Student: The target is NADPH-dependent 7-cyano-7-deazaguanine reductase: MSEIQVEEAHGSRMIREARLEAFDNRTPGRDYTIQFTIPEFTCLCPRSGFPDFAIIHIRYVPGPRCVELKSLKLYINGFRDRPVFHEDAVNTILEDLVSLLAPRYCEVVGDFNVRGNIKTVVRAQHREPGWGGDADPWWSDGGDQPAGAPPGDG

The starting minibinder is: MSLAEQVLDFIESQGLRDDENLRLRLVMQVVKLKNGNAMVYVVLYVYDKETDELVMNPKQWEQELTKDEVKAALEAFGGGVEYLEFPERDGLQQ

Modelled complex:
């Protein structure tokens, strides 16, 4: 996609913003959970302009749409040169996913590396009003909960 | 102790190089400063080769280095580091 290449002409700055893309959920009658781990998340400190590092965990129960994975990768990589507070990074990711996907449930956890002797974990979630189901607990192939994730629902 | 020595000593002290089930990924990120030095970040990611899951929290080092020290760090890591350079920071530096 040539439109995602970085260009420095003032009129092309809007092209640099990666767009999340979605596809139709082909199993809308079943509540199922999709989980991503983004282990090498990077953004910039708004005060200093230096990088911050995190593991981002996402789980969601799709409504009408699922997120397309290559677009998610490009969208996430777009944070590498974006000044953003830890809280805003997590909430922005959640809001953008919710807006695009209209999910029954979506949760984003930002597990930021220690900085200044402070460990920051930011958790944000969205539940579709009126949906009475549950997302599956966080998981890994080894059965352990992701680092920085809240205790499992179980 | 140099930045590279700190990183490599940590890897050795944790036995990470000796474990054939692990895949280590070292990323060095460099931000140029107005004074001619660079702020350098090194992040170590350790993955299980079979699951591709992280086996520990990523470990981060950061240090201001001269140009010569950046070159020395790259040489010490050899081909075992991914190098990323950010645009020079202007107006955001404290």
């Amino acid at each position: 996609m040539s439109e995602i290449q970085v260009e420095e002409a003032h009129g092309s700055r809007m092209i640099r913003e990666a767009r999340l893309e979605a596809f139709d959920n082909r199993t809308p009658g079943r509540d199922y959970t999709i989980q991503f781990t983004i282990p090498e998340f990077t953004c910039l400190c708004p005060r200093s302009g230096f990088p911050d590092f995190a593991i981002i965990h996402i789980r969601y129960v799709p409504g009408p749409r699922c997120v397309e994975l290559k677009s998610l990768k490009l969208y996430i990589n777009g944070f590498r040169d974006r000044p953003v507070f830890h809280e805003d990074a997590v909430n922005t990711i959640l809001e953008d996913l919710v807006s695009l996907l209209a999910p029954r449930y979506c949760e984003v956890v930002g597990d930021f590396n220690v900085r200044g002797n402070i460990k920051t974990v930011v958790r944000a979630q969205h539940r579709e009003p009126g949906w009475g189901g549950d997302a599956d607990p966080w998981w890994s192939d080894g059965g352990d909960q992701p680092a920085g994730a809240p205790p499992g629902d179980g | 102790m140099s930045l590279a020595e700190q990183v490599l000593d940590f890897i050795e002290s944790q036995g990470l190089r000796d474990d054939e089930n692990l895949r280590l990924r070292l990323v060095m990120q460099v931000v140029k400063l107005k004074n001619g030095n660079a702020m350098v970040y090194v992040v170590l990611y350790v993955y299980d080769k079979e699951t591709d899951e992280l086996v520990m929290n990523p470990k981060q080092w950061e240090q201001e280095l001269t140009k010569d020290e950046v070159k020395a760090a790259l040489e010490a890591f050899g081909g075992g580091v991914e190098y990323l350079e950010f645009p020079e920071r202007d107006g955001l530096q404290q």

Where do they meet?

Tutor: The binder's strands cover a hydrophobic patch formed by target F50, P51 and F53. Around it lie the target's charged E40, R80, D111 and R115. All structures and binding effects here are computed, not measured.

Student: Each step mutates the best design so far, the incumbent. Does Y41→R + E53→N + R89→K improve on the start?

Tutor: No, predicted binding declines sharply. Binder Y41 originally covers the hydrophobic patch, E53 sits near target D141, and R89 grazes target L44 and G49. Burying a charge at 41 may be costly, but the variant has no reliable pose, and no mutation is isolated.

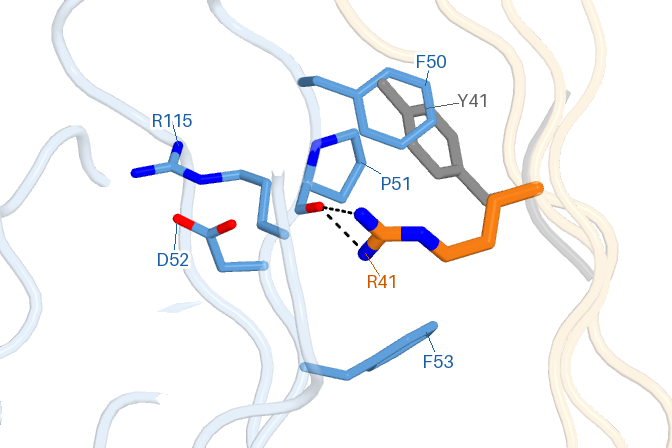
Y41→R beside target F50, P51, F53 and R115, with the old side chain gray, the new orange and target residues blue. Only one of the repeated predictions is pictured each time, with dashes for its possible hydrogen bonds; the description keeps to bonds found in a majority of the models.

Student: Is L33→I + Y45→G + N57→E an improvement?

Tutor: No, a predicted step backward, with no dependable pose. Beforehand, binder L33 touches target F50, Y45 meets target E40, and N57 brushes target D111. Glycine might loosen the strand, or glutamate might repel D111.

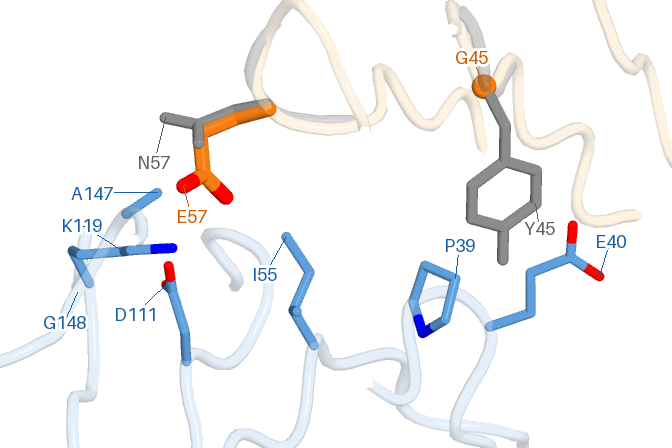
N57→E and Y45→G, overlaid on the earlier pose, near target P39, E40 and D111.

Student: How does N57→L alone change binding?

Tutor: It erodes predicted binding. The loop's asparagine lightly touches target D111 and A147. Leucine may suit that acidic spot poorly, though its placement is too uncertain to tell.

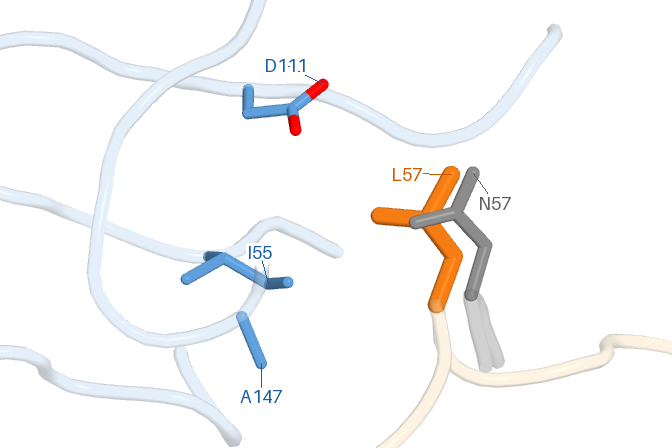
N57→L near target I55, D111 and A147.

Student: Does Y41→Q + L54→E + Q93→A bind better than the incumbent?

Tutor: No, computed binding declines, and the pose is unresolved. The binder gives up its ring on the patch and its leucine against target P39 and I55, while Q93 has no stable contact to lose. Either polar replacement could cost hydrophobic packing.

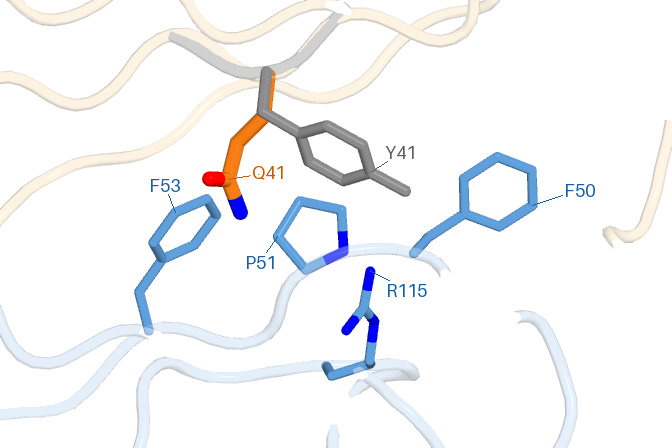
Y41→Q, overlaid on the earlier pose, near target F50, P51, F53 and R115.

Student: Is Y41→F predicted to be an improvement?

Tutor: Yes, a large one, and it becomes the incumbent. This second-strand ring still covers target F50, P51 and F53 but loses its hydrogen bond to target R115. The pose shifts, and binder Q29 reaches target P51. The hydroxyl apparently costs more beside this greasy patch than its bond repays.

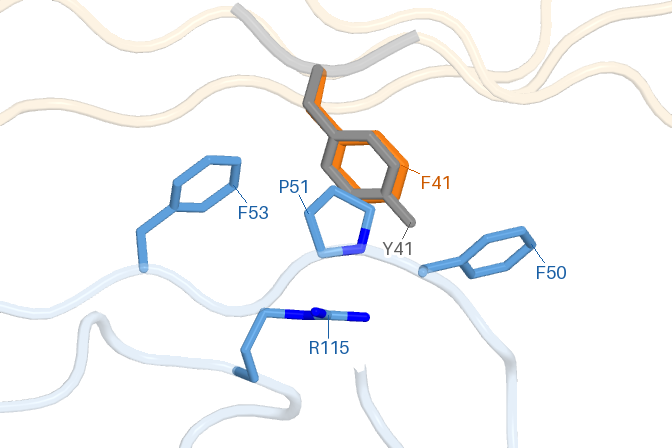
Y41→F with target F50, P51, F53 and R115.

Student: What does N57→H do to binding?

Tutor: It boosts modelled binding and is carried forward. Where asparagine now only skims target A147 and G148, histidine rests against target I55 and N113 and hydrogen-bonds to D111 and K119. The binder shifts and its F86 leaves target R80, but the better-anchored loop plausibly outweighs that.

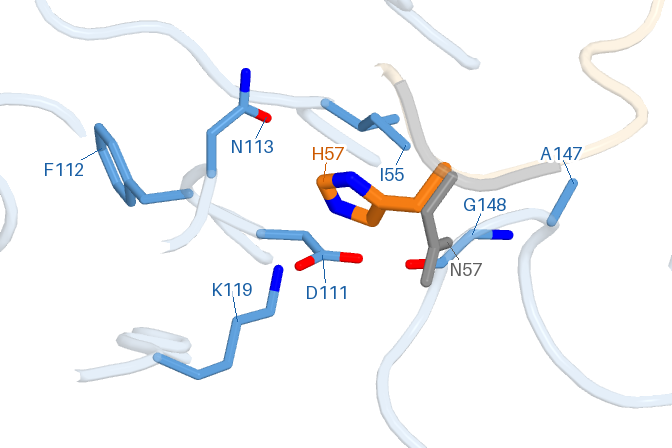
N57→H among target I55, D111, N113 and K119.

Student: Against that incumbent, does Q29→H + H57→K + L84→S improve binding?

Tutor: Yes, predicted binding improves, and all three are kept. Binder K57 trades histidine's contacts for a salt bridge with target D111 and hydrogen bonds to the target backbone at A147 and A149. Binder S84 hydrogen-bonds to target R80, which leucine hardly reaches, and position 29 stays on target F53. The new polar pairings look complementary, but the credit belongs to the group.

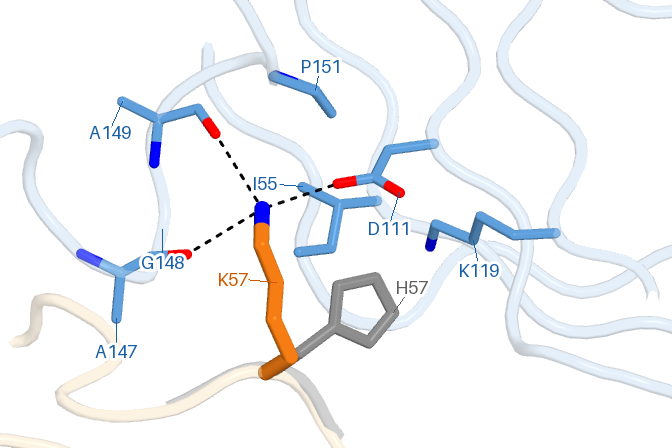
H57→K near target D111, A147 and A149.

Student: Is H29→Y + K57→P + L92→K an improvement?

Tutor: No, a computed step backward. Tyrosine keeps the contact with target F53, but proline loses lysine's salt bridge and hydrogen bonds, and position 92 leaves target S48. Either loop loss could matter.

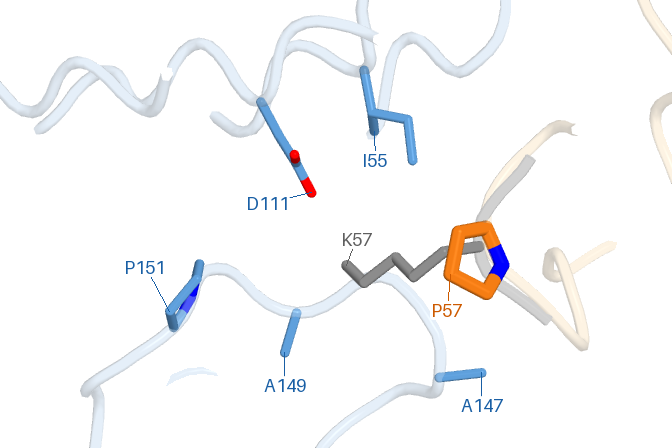
K57→P near target D111, A147 and A149.

Student: How does R89→Y change binding?

Tutor: It weakens predicted binding. Both side chains lie against target G49 and F50, and tyrosine adds target S48, but arginine's hydrogen bond to the G49 backbone disappears. So does binder K57's bond to target A147. Extra packing seems a poor substitute for those bonds.

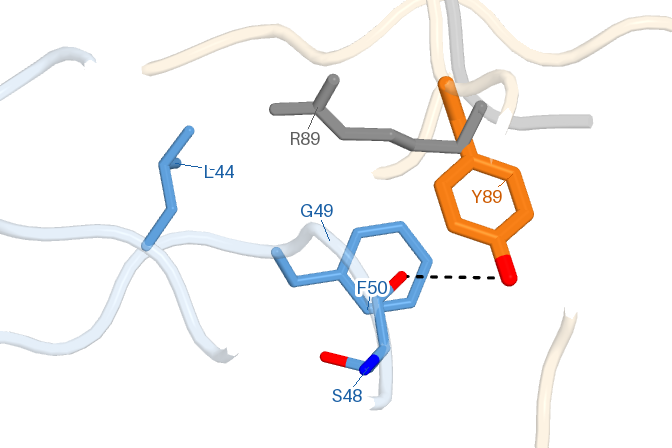
R89→Y beside target S48, G49 and F50.

Student: Does K57→M + E62→Y + L92→Q bind better than the incumbent?

Tutor: No, modelled binding declines. Methionine settles against target I55, D111 and N113 but cannot form a salt bridge. Binder E62's bridge to target R115 also goes, as does L92's contact with target S48. The lost charge pairs are plausible causes.

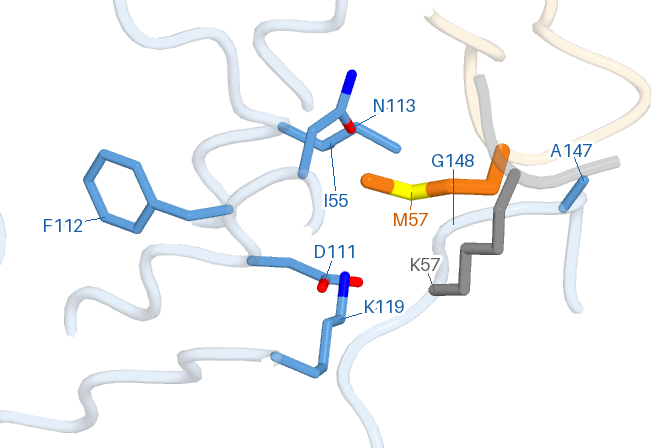
K57→M among target I55, D111 and N113.

Student: Is Y47→K expected to be an improvement?

Tutor: No, a large step backward in the prediction. On the second strand, tyrosine leans on target P39 and hydrogen-bonds to target E40. Lysine merely grazes P39, and binder K57 loses its backbone bonds. A positive charge near E40 apparently cannot replace the ring's fit.

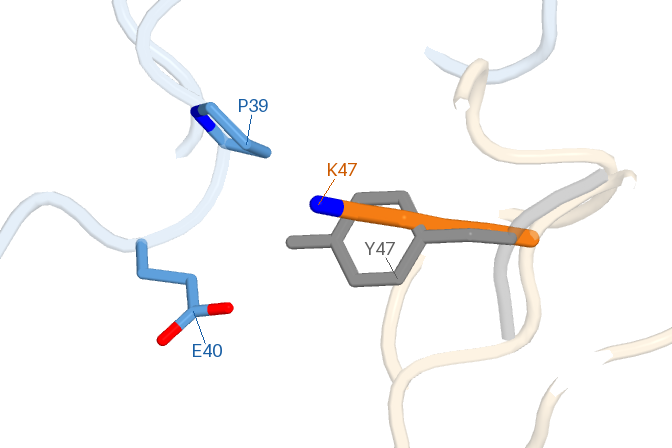
Y47→K beside target P39 and E40.

Student: What effect does R25→W have?

Tutor: It greatly erodes computed binding. This first-strand position still touches target E40, but without the salt bridge. The pose shifts, and binder K57 and R89 lose their bonds to the target backbone, suggesting that the charge pair helps align the whole interface.

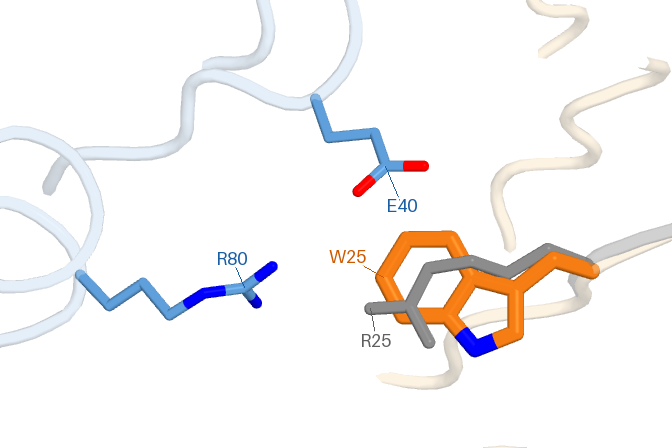
R25→W near target E40 and R80, with the old binder overlaid on the new pose.

Student: Compared with the incumbent, does Y45→A improve binding?

Tutor: No, predicted binding declines. Alanine still touches target E40, although binder K57 loses its bond to target A147. The contacts explain little here; perhaps the larger ring fills the space better.

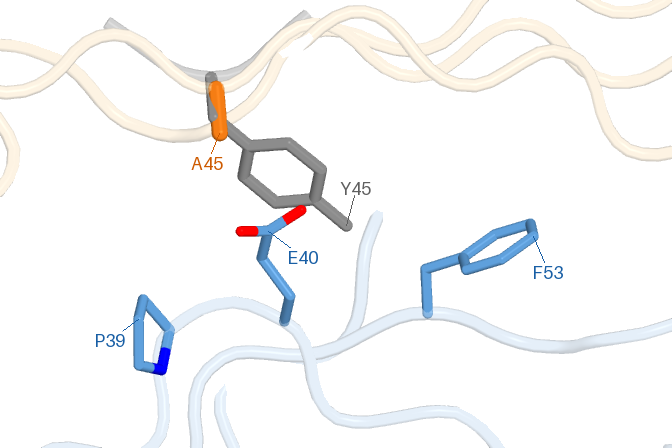
Y45→A near target P39, E40 and F53.

Student: Is M39→L + Y45→M + F86→W an improvement?

Tutor: No, a large predicted setback. All three strand positions keep their partners, and tryptophan adds target T42 to L44, P51 and R80. Elsewhere, binder L54 leaves target G148 and K57 loses both backbone bonds. The altered shapes may unseat that loop, but no single mutation can be blamed.

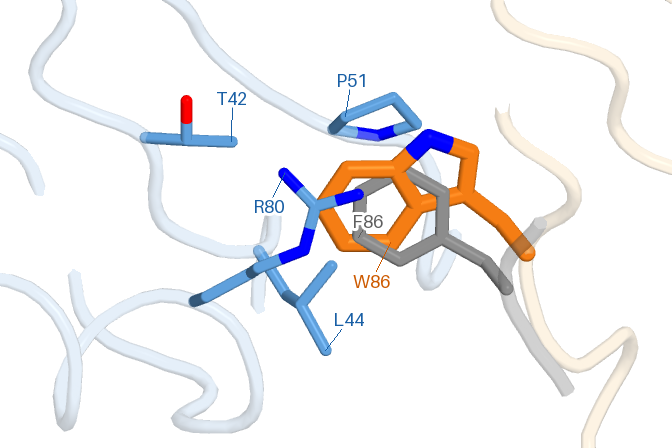
F86→W among target T42, L44, P51 and R80.

Student: How does H29→F + F41→A + R89→L change binding?

Tutor: It severely erodes modelled binding, and the pose moves. Position 29 keeps target F53, but alanine misses target P51, and leucine loses target F50 and the hydrogen bond to G49. A thinner hydrophobic core and a lost polar anchor may both contribute.

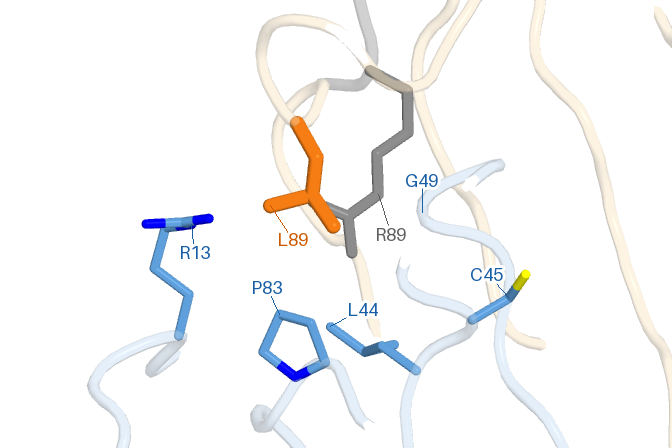
R89→L near target L44 and G49, with the old binder overlaid on the new pose.

Student: Does K57→P + E85→D + R89→F bind better than the incumbent?

Tutor: No, computed binding declines. Position 85 keeps its backbone hydrogen bond to target R80. Proline makes no lasting contact, and phenylalanine touches target S48 and G49 without hydrogen bonding, so the loops' missing polar links are likelier causes.

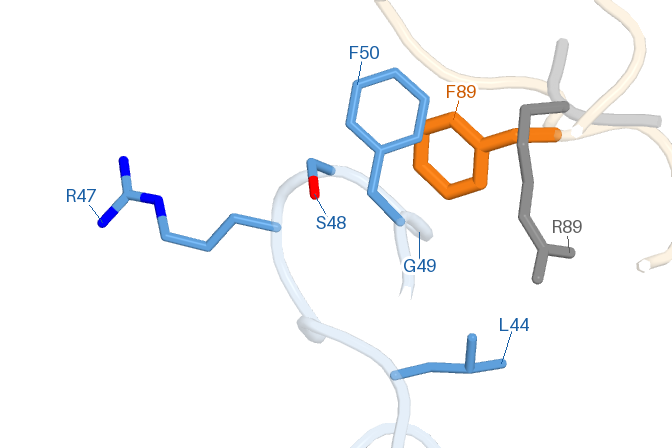
R89→F beside target S48, G49 and F50.

Student: Which design ranks best overall?

Tutor: The one carrying Q29→H + Y41→F + N57→K + L84→S, with a confidently modelled interface and far better predicted binding than the start: MSLAEQVLDFIESQGLRDDENLRLRLVMHVVKLKNGNAMVFVVLYVYDKETDELVMKPKQWEQELTKDEVKAALEAFGGGVEYSEFPERDGLQQ

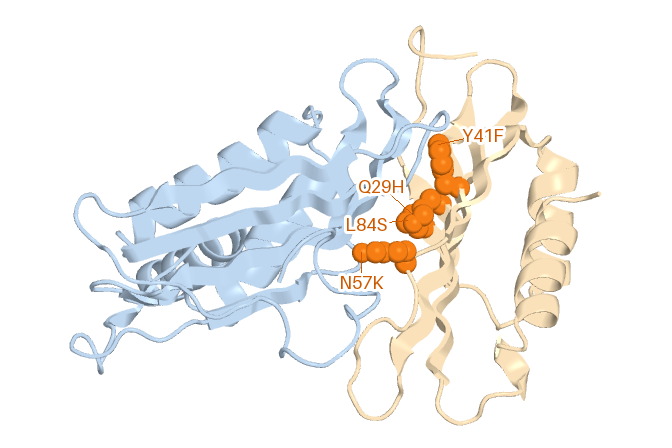
The final complex, with the target pale blue, the binder pale orange and side chains that differ from the start as orange spheres.

Student: What does this target want from a binder?

Tutor: The predictions favor a hydrophobic center with well-placed polar partners around it. Phenylalanine at binder position 41 covers target F50, P51 and F53, supported by binder V31, L33, M39 and V43. Around target E40, they favor binder R25 for its salt bridge, Y47 for packing and hydrogen bonding, and Y45, perhaps for bulk.

In the binder's loops, they favor R89 against the target G49 backbone, and a donor at 57 that reaches target D111. Histidine helps alone, while lysine's gain comes together with binder H29 and S84.

They disfavor tyrosine at 41, leucine at 57, and replacements that sacrifice the polar bonds at 25, 47 or 89. Small or polar residues at 41 and proline at 57 also look unfavorable, though they appear only alongside other mutations.